# Designing a minibinder for a YqcC-like protein

The target is a YqcC-like domain-containing protein from Pseudomonadota.

Target sequence: MSSSQNVRLLLQQLQQELQAKNMWSALPPDDEAMNSTAPFCCDLMAFESWLQWLFIPRMQAIIDARATLPNSCAIQPMAEMAFREYSINTDSLVTLLGKLDNAINALDYDV

Starting binder sequence: SEKIREEIKILKYQYNFGKDSYWLNYQYLKIKGEAGITEEEVEKDLKDMEEDFEKKLKKLEAKL

This is the structural model for those sequences.
Amino acid sequence: MSSSQNVRLLLQQLQQELQAKNMWSALPPDDEAMNSTAPFCCDLMAFESWLQWLFIPRMQAIIDARATLPNSCAIQPMAEMAFREYSINTDSLVTLLGKLDNAINALDYDV
Amino acid sequence: SEKIREEIKILKYQYNFGKDSYWLNYQYLKIKGEAGITEEEVEKDLKDMEEDFEKKLKKLEAKL
Repeated sequence: MSSSQNVRLLLQQLQQELQAKNMWSALPPDDEAMNSTAPFCCDLMAFESWLQWLFIPRMQAIIDARATLPNSCAIQPMAEMAFREYSINTDSLVTLLGKLDNAINALDYDV
Repeated sequence: SEKIREEIKILKYQYNFGKDSYWLNYQYLKIKGEAGITEEEVEKDLKDMEEDFEKKLKKLEAKL
């Protein structure tokens, strides 16, 4: 399995986990939130909405286009902060995002 | 104090997340042929975000 296919598999698992925890929504964020470039997930949309509507589909599009994925990713700490006040158990989500961080940071581009 | 150390932790997480989100959006728009800015402008925006982060960090650290 190539390193980019490992990232693809983890993205699919992330979607499944969000769906299983009822954190997957049919209602997208508004256009202002979707188009924002500000450093902030928390100000314009919930962290799980960012995962669903931006992170997962955009990462998948990059993989599908065979373009360069980021080689530096630190999403797990943000997930720990964003989910700490949630009433449901999010440990599996945080663990999965840590696996995604590691997989992305370990990407090695052929020369 | 513990409150200030927590604020520093949050600031660091928000900064790193903002960089990742910005870079992801730029790469996505490039693939669609819809990127409206250059690599040079992206580098400047990321540098500006870093400078803003460092200012805020130093202010919080001074309160320790």

All structures and binding effects described here are computed predictions, not measurements.

## The face of the binder's first helix

Round 1. Binder residue Q14 grazes the target's P39. True or false: compared with the starting design, Q14E changes predicted binding very little.

Result: True. E14 brushes the target's F40 instead, so this position probably contributes little either way. The starting design remains the current lead.

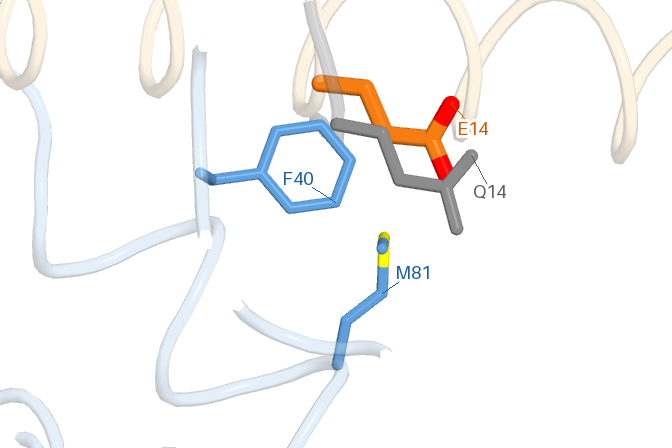
Q14E near the target's F40 and M81, with the old side chain gray, the new one orange and target residues blue. Each close-up shows one of several predicted models, with close polar atoms joined by dashes; the text goes by what most predictions agree on, which may be fewer bonds.

Round 2. The binder's I10 rests on the target's M81, Y22 skims T37, Q27 meets I62, and I31 covers I62, A65 and A67. Is the I10V, Y22R, Q27R, I31Q variant predicted to bind more tightly than the current lead?

Result: No, less tightly, and no reliable pose emerges. Polar glutamine may suit the nonpolar patch under I31 poorly, though no change is tested alone.

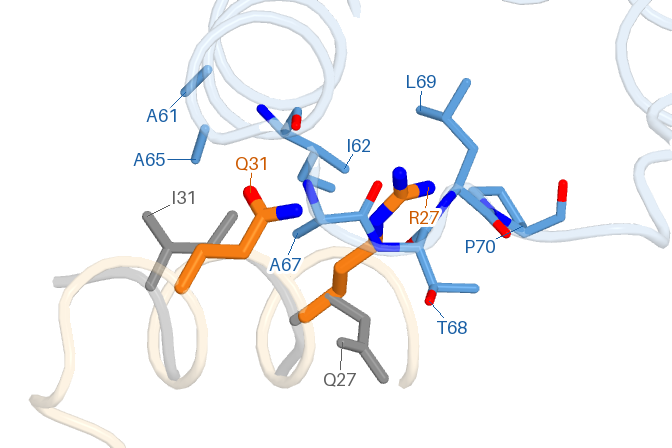
I31Q and Q27R, overlaid on the earlier pose, near the target's I62, A65 and A67.

Round 3. Binder F17 nestles among the target's F40, F47, W50 and M78. Does F17M bring about stronger predicted binding?

Result: No, binding roughly matches the current lead, which stays. M17 keeps W50 and M78 and trades F40 and F47 for C42, while binder D20 loses a backbone hydrogen bond. A flexible hydrophobic chain can apparently stand in for the ring.

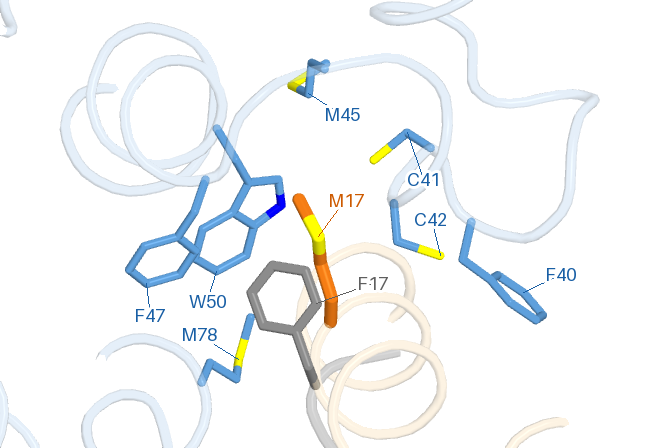
F17M among the target's F40, C42, F47, W50 and M78.

Round 4. Binder Q14 grazes the target's P39, L24 lies against F55, R58 and M59, and M49, on the second helix, touches P39. True or false: Q14E, L24E and M49F together change predicted binding very little.

Result: False; binding deteriorates, and the model cannot place the binder with confidence. Q14E was neutral alone, so suspicion falls on the other changes, especially a charge pushed against greasy F55 and M59.

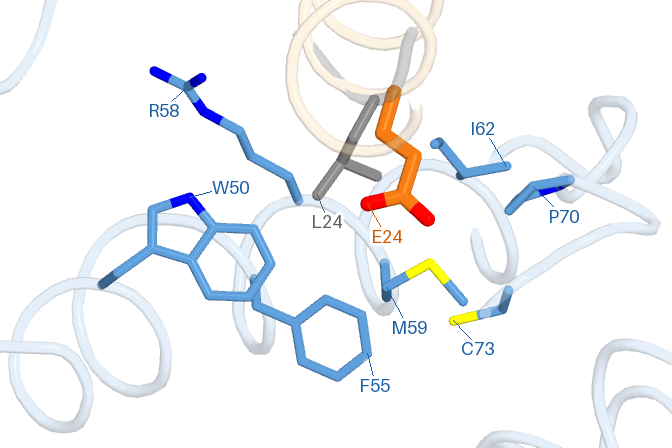
L24E, overlaid on the earlier pose, beside the target's F55, R58 and M59.

Round 5. Binder Y13 leans on the target's P77 and M81, G18 skims P39 and F40, and L24 meets F55, R58 and M59. Is the Y13F, G18A, L24D variant expected to bind more tightly?

Result: No, less tightly, with an uncertain pose. An acid at position 24 is again a plausible culprit, since nearby R58 may not repay the cost of burying it.

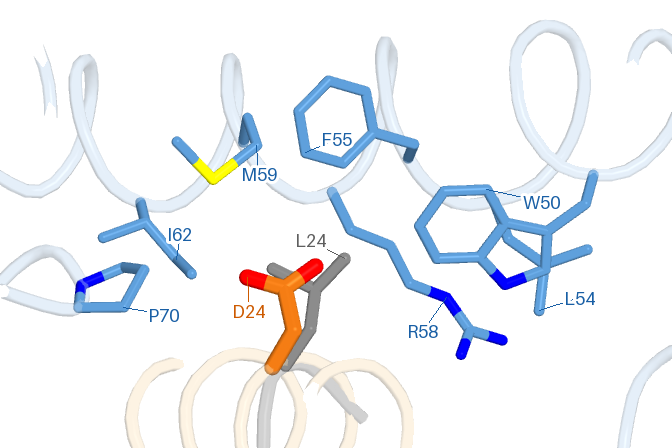
L24D, overlaid on the earlier pose, near the target's F55, R58 and M59.

Round 6. Binder Y13 touches the target's P77 and M81, F17 sits in the pocket by W50, S21 grazes W50, and L24 meets F55, R58 and M59. Do Y13F, F17Y, S21K and L24F bring about stronger predicted binding?

Result: No, binding weakens and no dependable pose is found. Added bulk and polarity around W50 may be too much, but the changes cannot be separated.

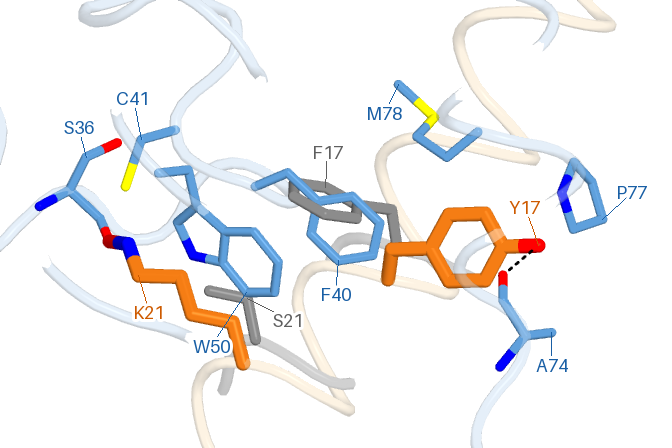
F17Y and S21K near the target's F40, W50 and M78.

## The edges of the interface

Round 7. Binder Q14 brushes the target's P39, N25 hydrogen-bonds to R58, and Q27 touches I62. True or false: Q14I, N25V and Q27Y leave predicted binding almost unchanged.

Result: False; binding deteriorates and the placement becomes uncertain. Valine's side chain cannot hydrogen-bond to R58, which may account for part of the loss.

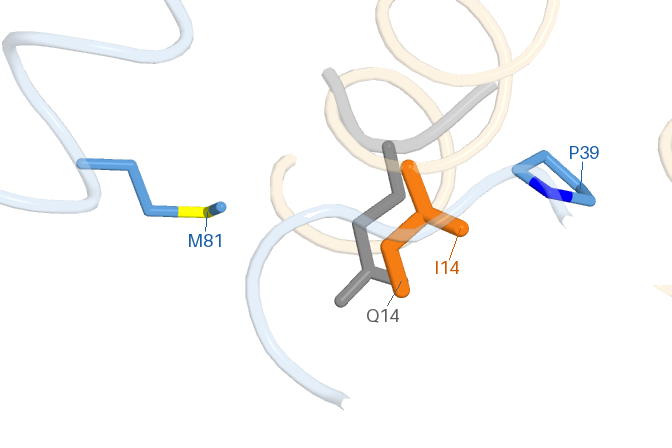
Q14I, overlaid on the earlier pose, near the target's P39 and M81.

Round 8. Binder E6 lightly touches the target's R84, Q27 meets I62, and K30 has no lasting contact. Does the E6K, Q27E, K30E variant bind more tightly in the model?

Result: No, less tightly, without a trustworthy pose. K6 might repel R84, and E27 might sit badly beside nonpolar I62.

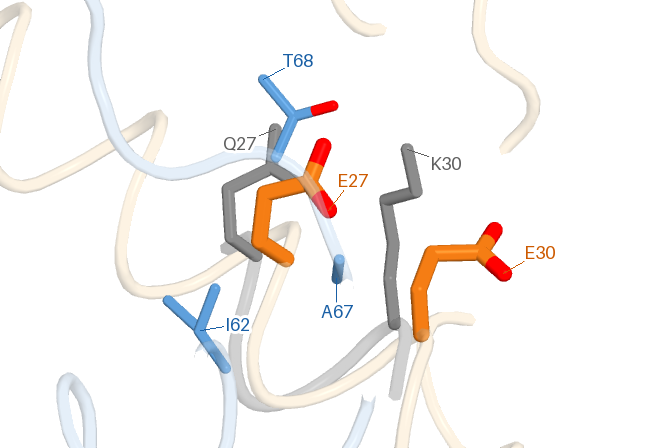
Q27E and K30E near the target's I62, A67 and T68.

## Around the target's A74, P77 and M81

Round 9. Binder Y13 lies across the target's P77 and M81. Does Y13V bring about stronger predicted binding?

Result: Yes, stronger binding results, and this variant becomes the current lead. V13 keeps both contacts and adds M78, while binder I31 shifts from the target's A67 to A61. A compact hydrophobic side chain probably fits this surface more snugly than a large ring.

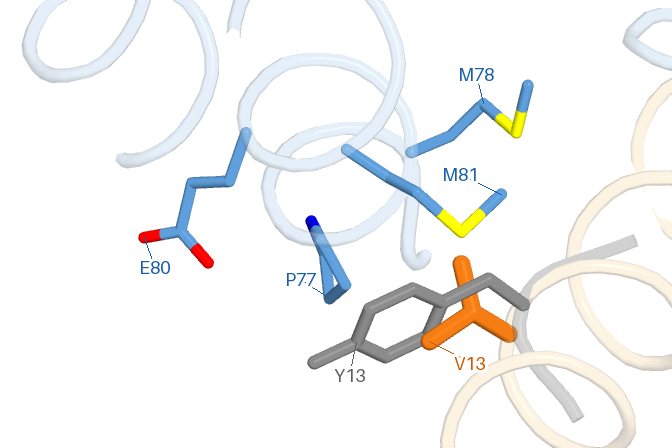
Y13V against the target's P77, M78 and M81.

Round 10. Binder N16 and G18 have no steady contacts in the current lead. D20 touches the target's C73 and hydrogen-bonds to the A74 backbone, and Y28 rests on R58 and A61. True or false: N16E, G18R, D20S and Y28F change predicted binding very little.

Result: False; binding improves greatly, and all four changes are carried forward. R18 lies against the target's P39, S20 hydrogen-bonds to the backbone of S72 and A74, E16 grazes A74, and F28 keeps the tyrosine's contacts. Serine may fit the loop without the cost of burying a charge, and replacing glycine may steady the helix, but the credit belongs to the set.

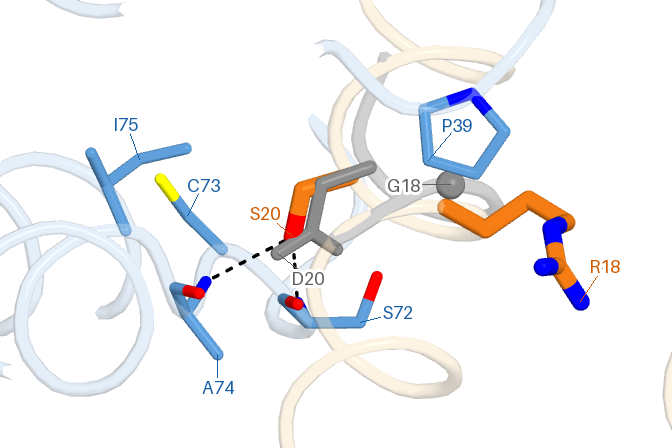
D20S and G18R with the target's P39, S72, C73 and A74.

Round 11. Binder V13 contacts the target's P77, M78 and M81, S21 skims W50, and Y26 and the loop residue I37 make no steady contact. Is the V13Y, S21A, Y26F, I37V variant predicted to bind more tightly than the current lead?

Result: No, far less tightly. Y13 loses M78, A21 only brushes F40 and W50, and F26 and V37 stay clear of the target. Given round 9, the return of tyrosine is the likeliest cause.

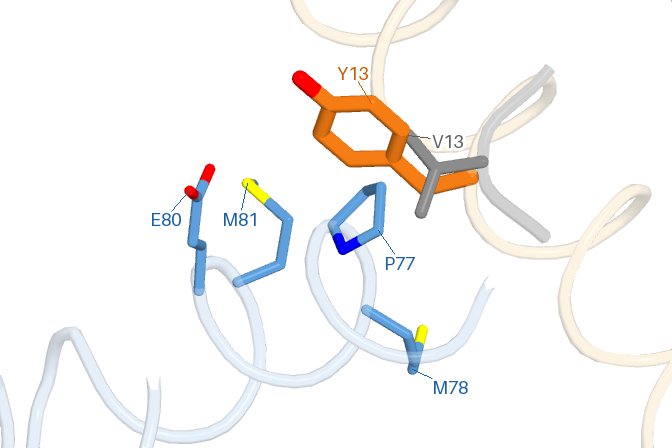
V13Y beside the target's P77, M78 and M81.

## The hydrophobic surface around W50 and F55

Round 12. Binder I10 touches the target's M81, S21 grazes W50, L24 meets W50, F55, R58 and M59, and F28 rests on R58 and A61. Do I10E, S21F, L24W and F28Y bring about stronger predicted binding?

Result: No, binding weakens sharply despite new contacts. E10 forms a salt bridge with the target's R84, F21 presses on F40 and W50, W24 leaves R58 for P70, C73 and I75, and Y28 adds I62. However, binder S20 loses its hydrogen bond to A74, suggesting that the large rings disturb the fit against that loop.

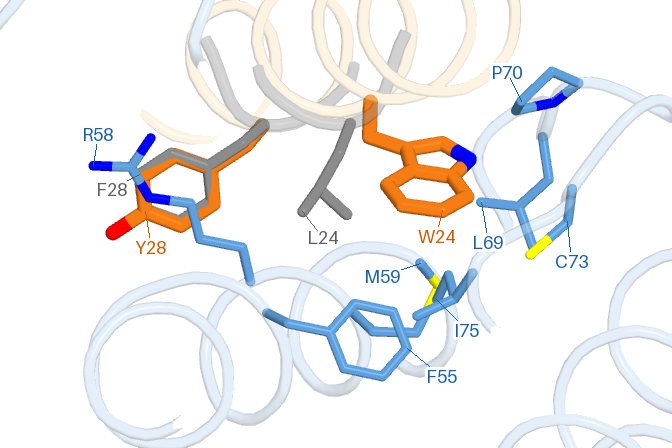
L24W and F28Y near the target's F55, R58, M59 and P70.

Round 13. Binder S21 skims the target's W50, L24 sits by W50, F55, R58 and M59, Q27 touches I62, and F28 covers R58 and A61. True or false: S21L, L24F, Q27R and F28L barely alter predicted binding.

Result: False; binding deteriorates greatly, and no convincing pose remains. As in rounds 6 and 12, positions 21 and 24 grow together, so crowding is a reasonable guess.

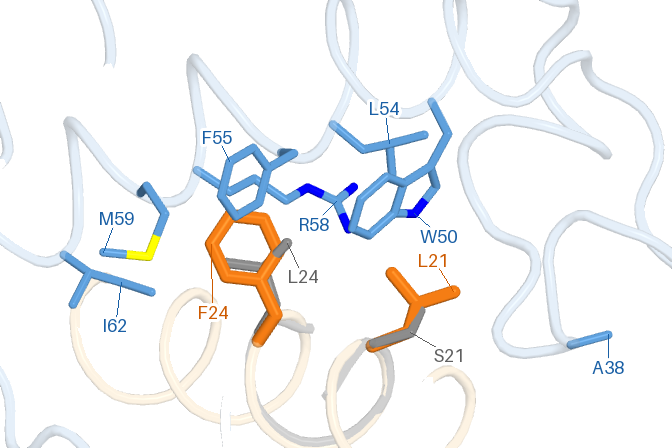
L24F and S21L, overlaid on the earlier pose, near the target's W50, F55 and M59.

Round 14. Binder I10 and V13 share the target's M81, F17 fills the pocket lined by F40, F47, W50 and M78, and I31 covers I62, A65 and A67. Is the I10V, V13A, F17A, I31V variant expected to bind more tightly?

Result: No, much less tightly. V10 and A13 make only glancing contact, A17 retains just F40 and M78, and V31 loses A67. Binder S21 gains a hydrogen bond to the F40 backbone, which apparently cannot offset the lost hydrophobic packing.

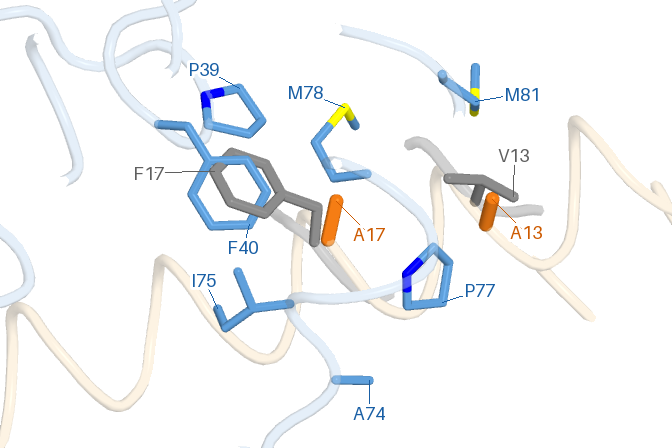
F17A and V13A near the target's F40, P77, M78 and M81.

## The middle and far end of the first helix

Round 15. Binder L29 has no steady contact with the target. Does L29D bring about stronger predicted binding?

Result: No, binding weakens. D29 makes no steady contact either, so the interface offers no explanation. Aspartate favors helices less than leucine does and may unsettle the binder's fold.

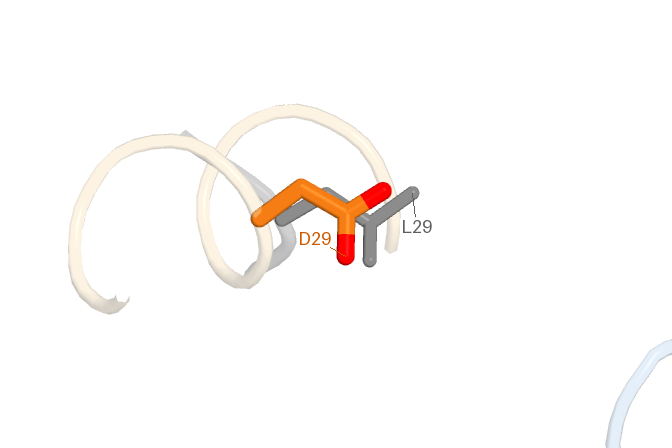
L29D, with no target residue close enough to be drawn.

Round 16. Binder I10 touches the target's M81, E16 grazes A74, F17 occupies the W50 pocket, and F28 rests on R58 and A61. True or false: I10L, E16I, F17M and F28M change predicted binding very little.

Result: False; binding deteriorates. L10 and M28 keep their predecessors' contacts, I16 spreads over the target's S72 to A74, and M17 moves toward that loop, losing F47 and M78. The binder also loses its E6 salt bridge to R84 and its S20 hydrogen bond to S72. F17M alone was neutral in an earlier design, so the combination may be responsible.

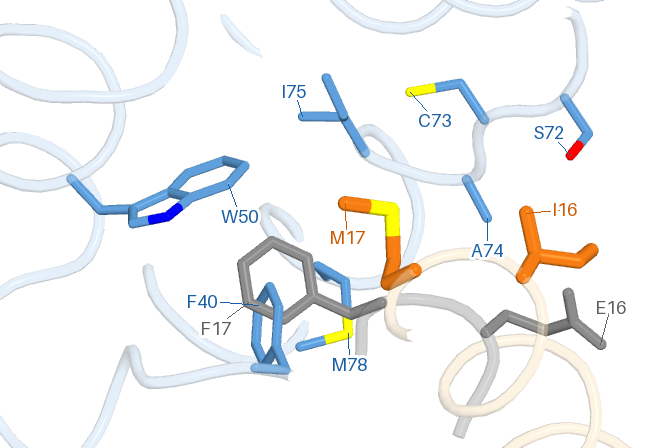
F17M and E16I near the target's W50, S72, C73 and A74.

Round 17. Binder S21 skims the target's W50, W23 lies on L69 and P70, and Q27 touches I62. Is the S21A, W23I, Q27A variant predicted to bind more tightly than the current lead?

Result: Yes, more tightly, and it takes the lead. A21 settles against W50, and I23 and A27 both meet P70, although binder S20 loses its hydrogen bond to S72. Smaller nonpolar side chains may let the helix sit closer. S21A also featured in round 11's decline, so its own contribution is unclear.

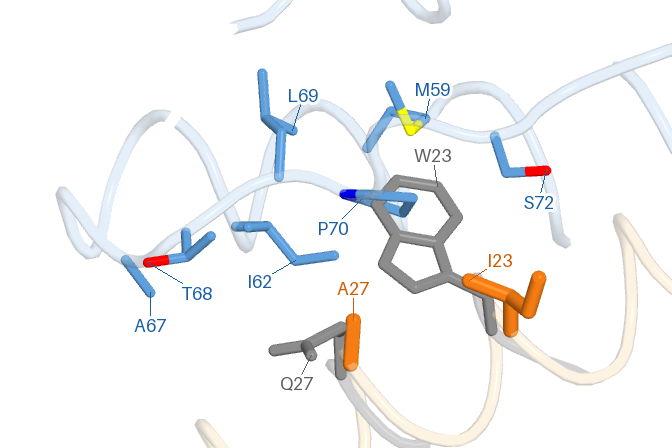
W23I and Q27A near the target's I62, L69 and P70.

## What this target wants from a binder

The best design overall comes from round 17 and carries Y13V, N16E, G18R, D20S, S21A, W23I, Q27A and Y28F. It is predicted to bind far better than the starting design, with a confidently modelled interface.

Final binder sequence: SEKIREEIKILKVQYEFRKSAYILNYAFLKIKGEAGITEEEVEKDLKDMEEDFEKKLKKLEAKL

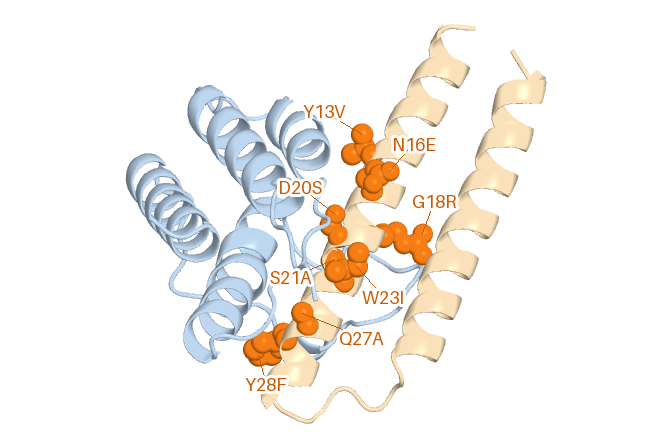
The final complex, with the target pale blue, the binder pale orange and side chains that differ from the start as orange spheres.

The predictions favor one long helix with a closely fitted hydrophobic face. Binder position 17 suits a large nonpolar side chain against the target's F47, W50, I75 and M78; phenylalanine is retained, though methionine matched it in the starting design. Position 13 prefers valine to tyrosine on P77, M78 and M81. Leucine at 24 fits F55, R58 and M59, and every variant replacing it fares worse. Binder I10 on M81, and F28 and I31 along R58 to A65, complete the face.

Between these anchors, the modelled interface favors modest side chains: alanine at 21 against the target's W50, isoleucine at 23 and alanine at 27 against P70, and serine at 20 hydrogen-bonding to the A74 backbone. At the edges, binder E6 pairs with R84, N25 hydrogen-bonds to R58, and R18 lies on P39 and F40.

The predictions argue against acids or rings at binder position 24, bulk at 21, shrinking several hydrophobic anchors together, and aspartate at 29. Only the preferences at 13 and 29 and the tolerance at 14 and 17 rest on single changes; the others are inferred from combinations and modelled contacts.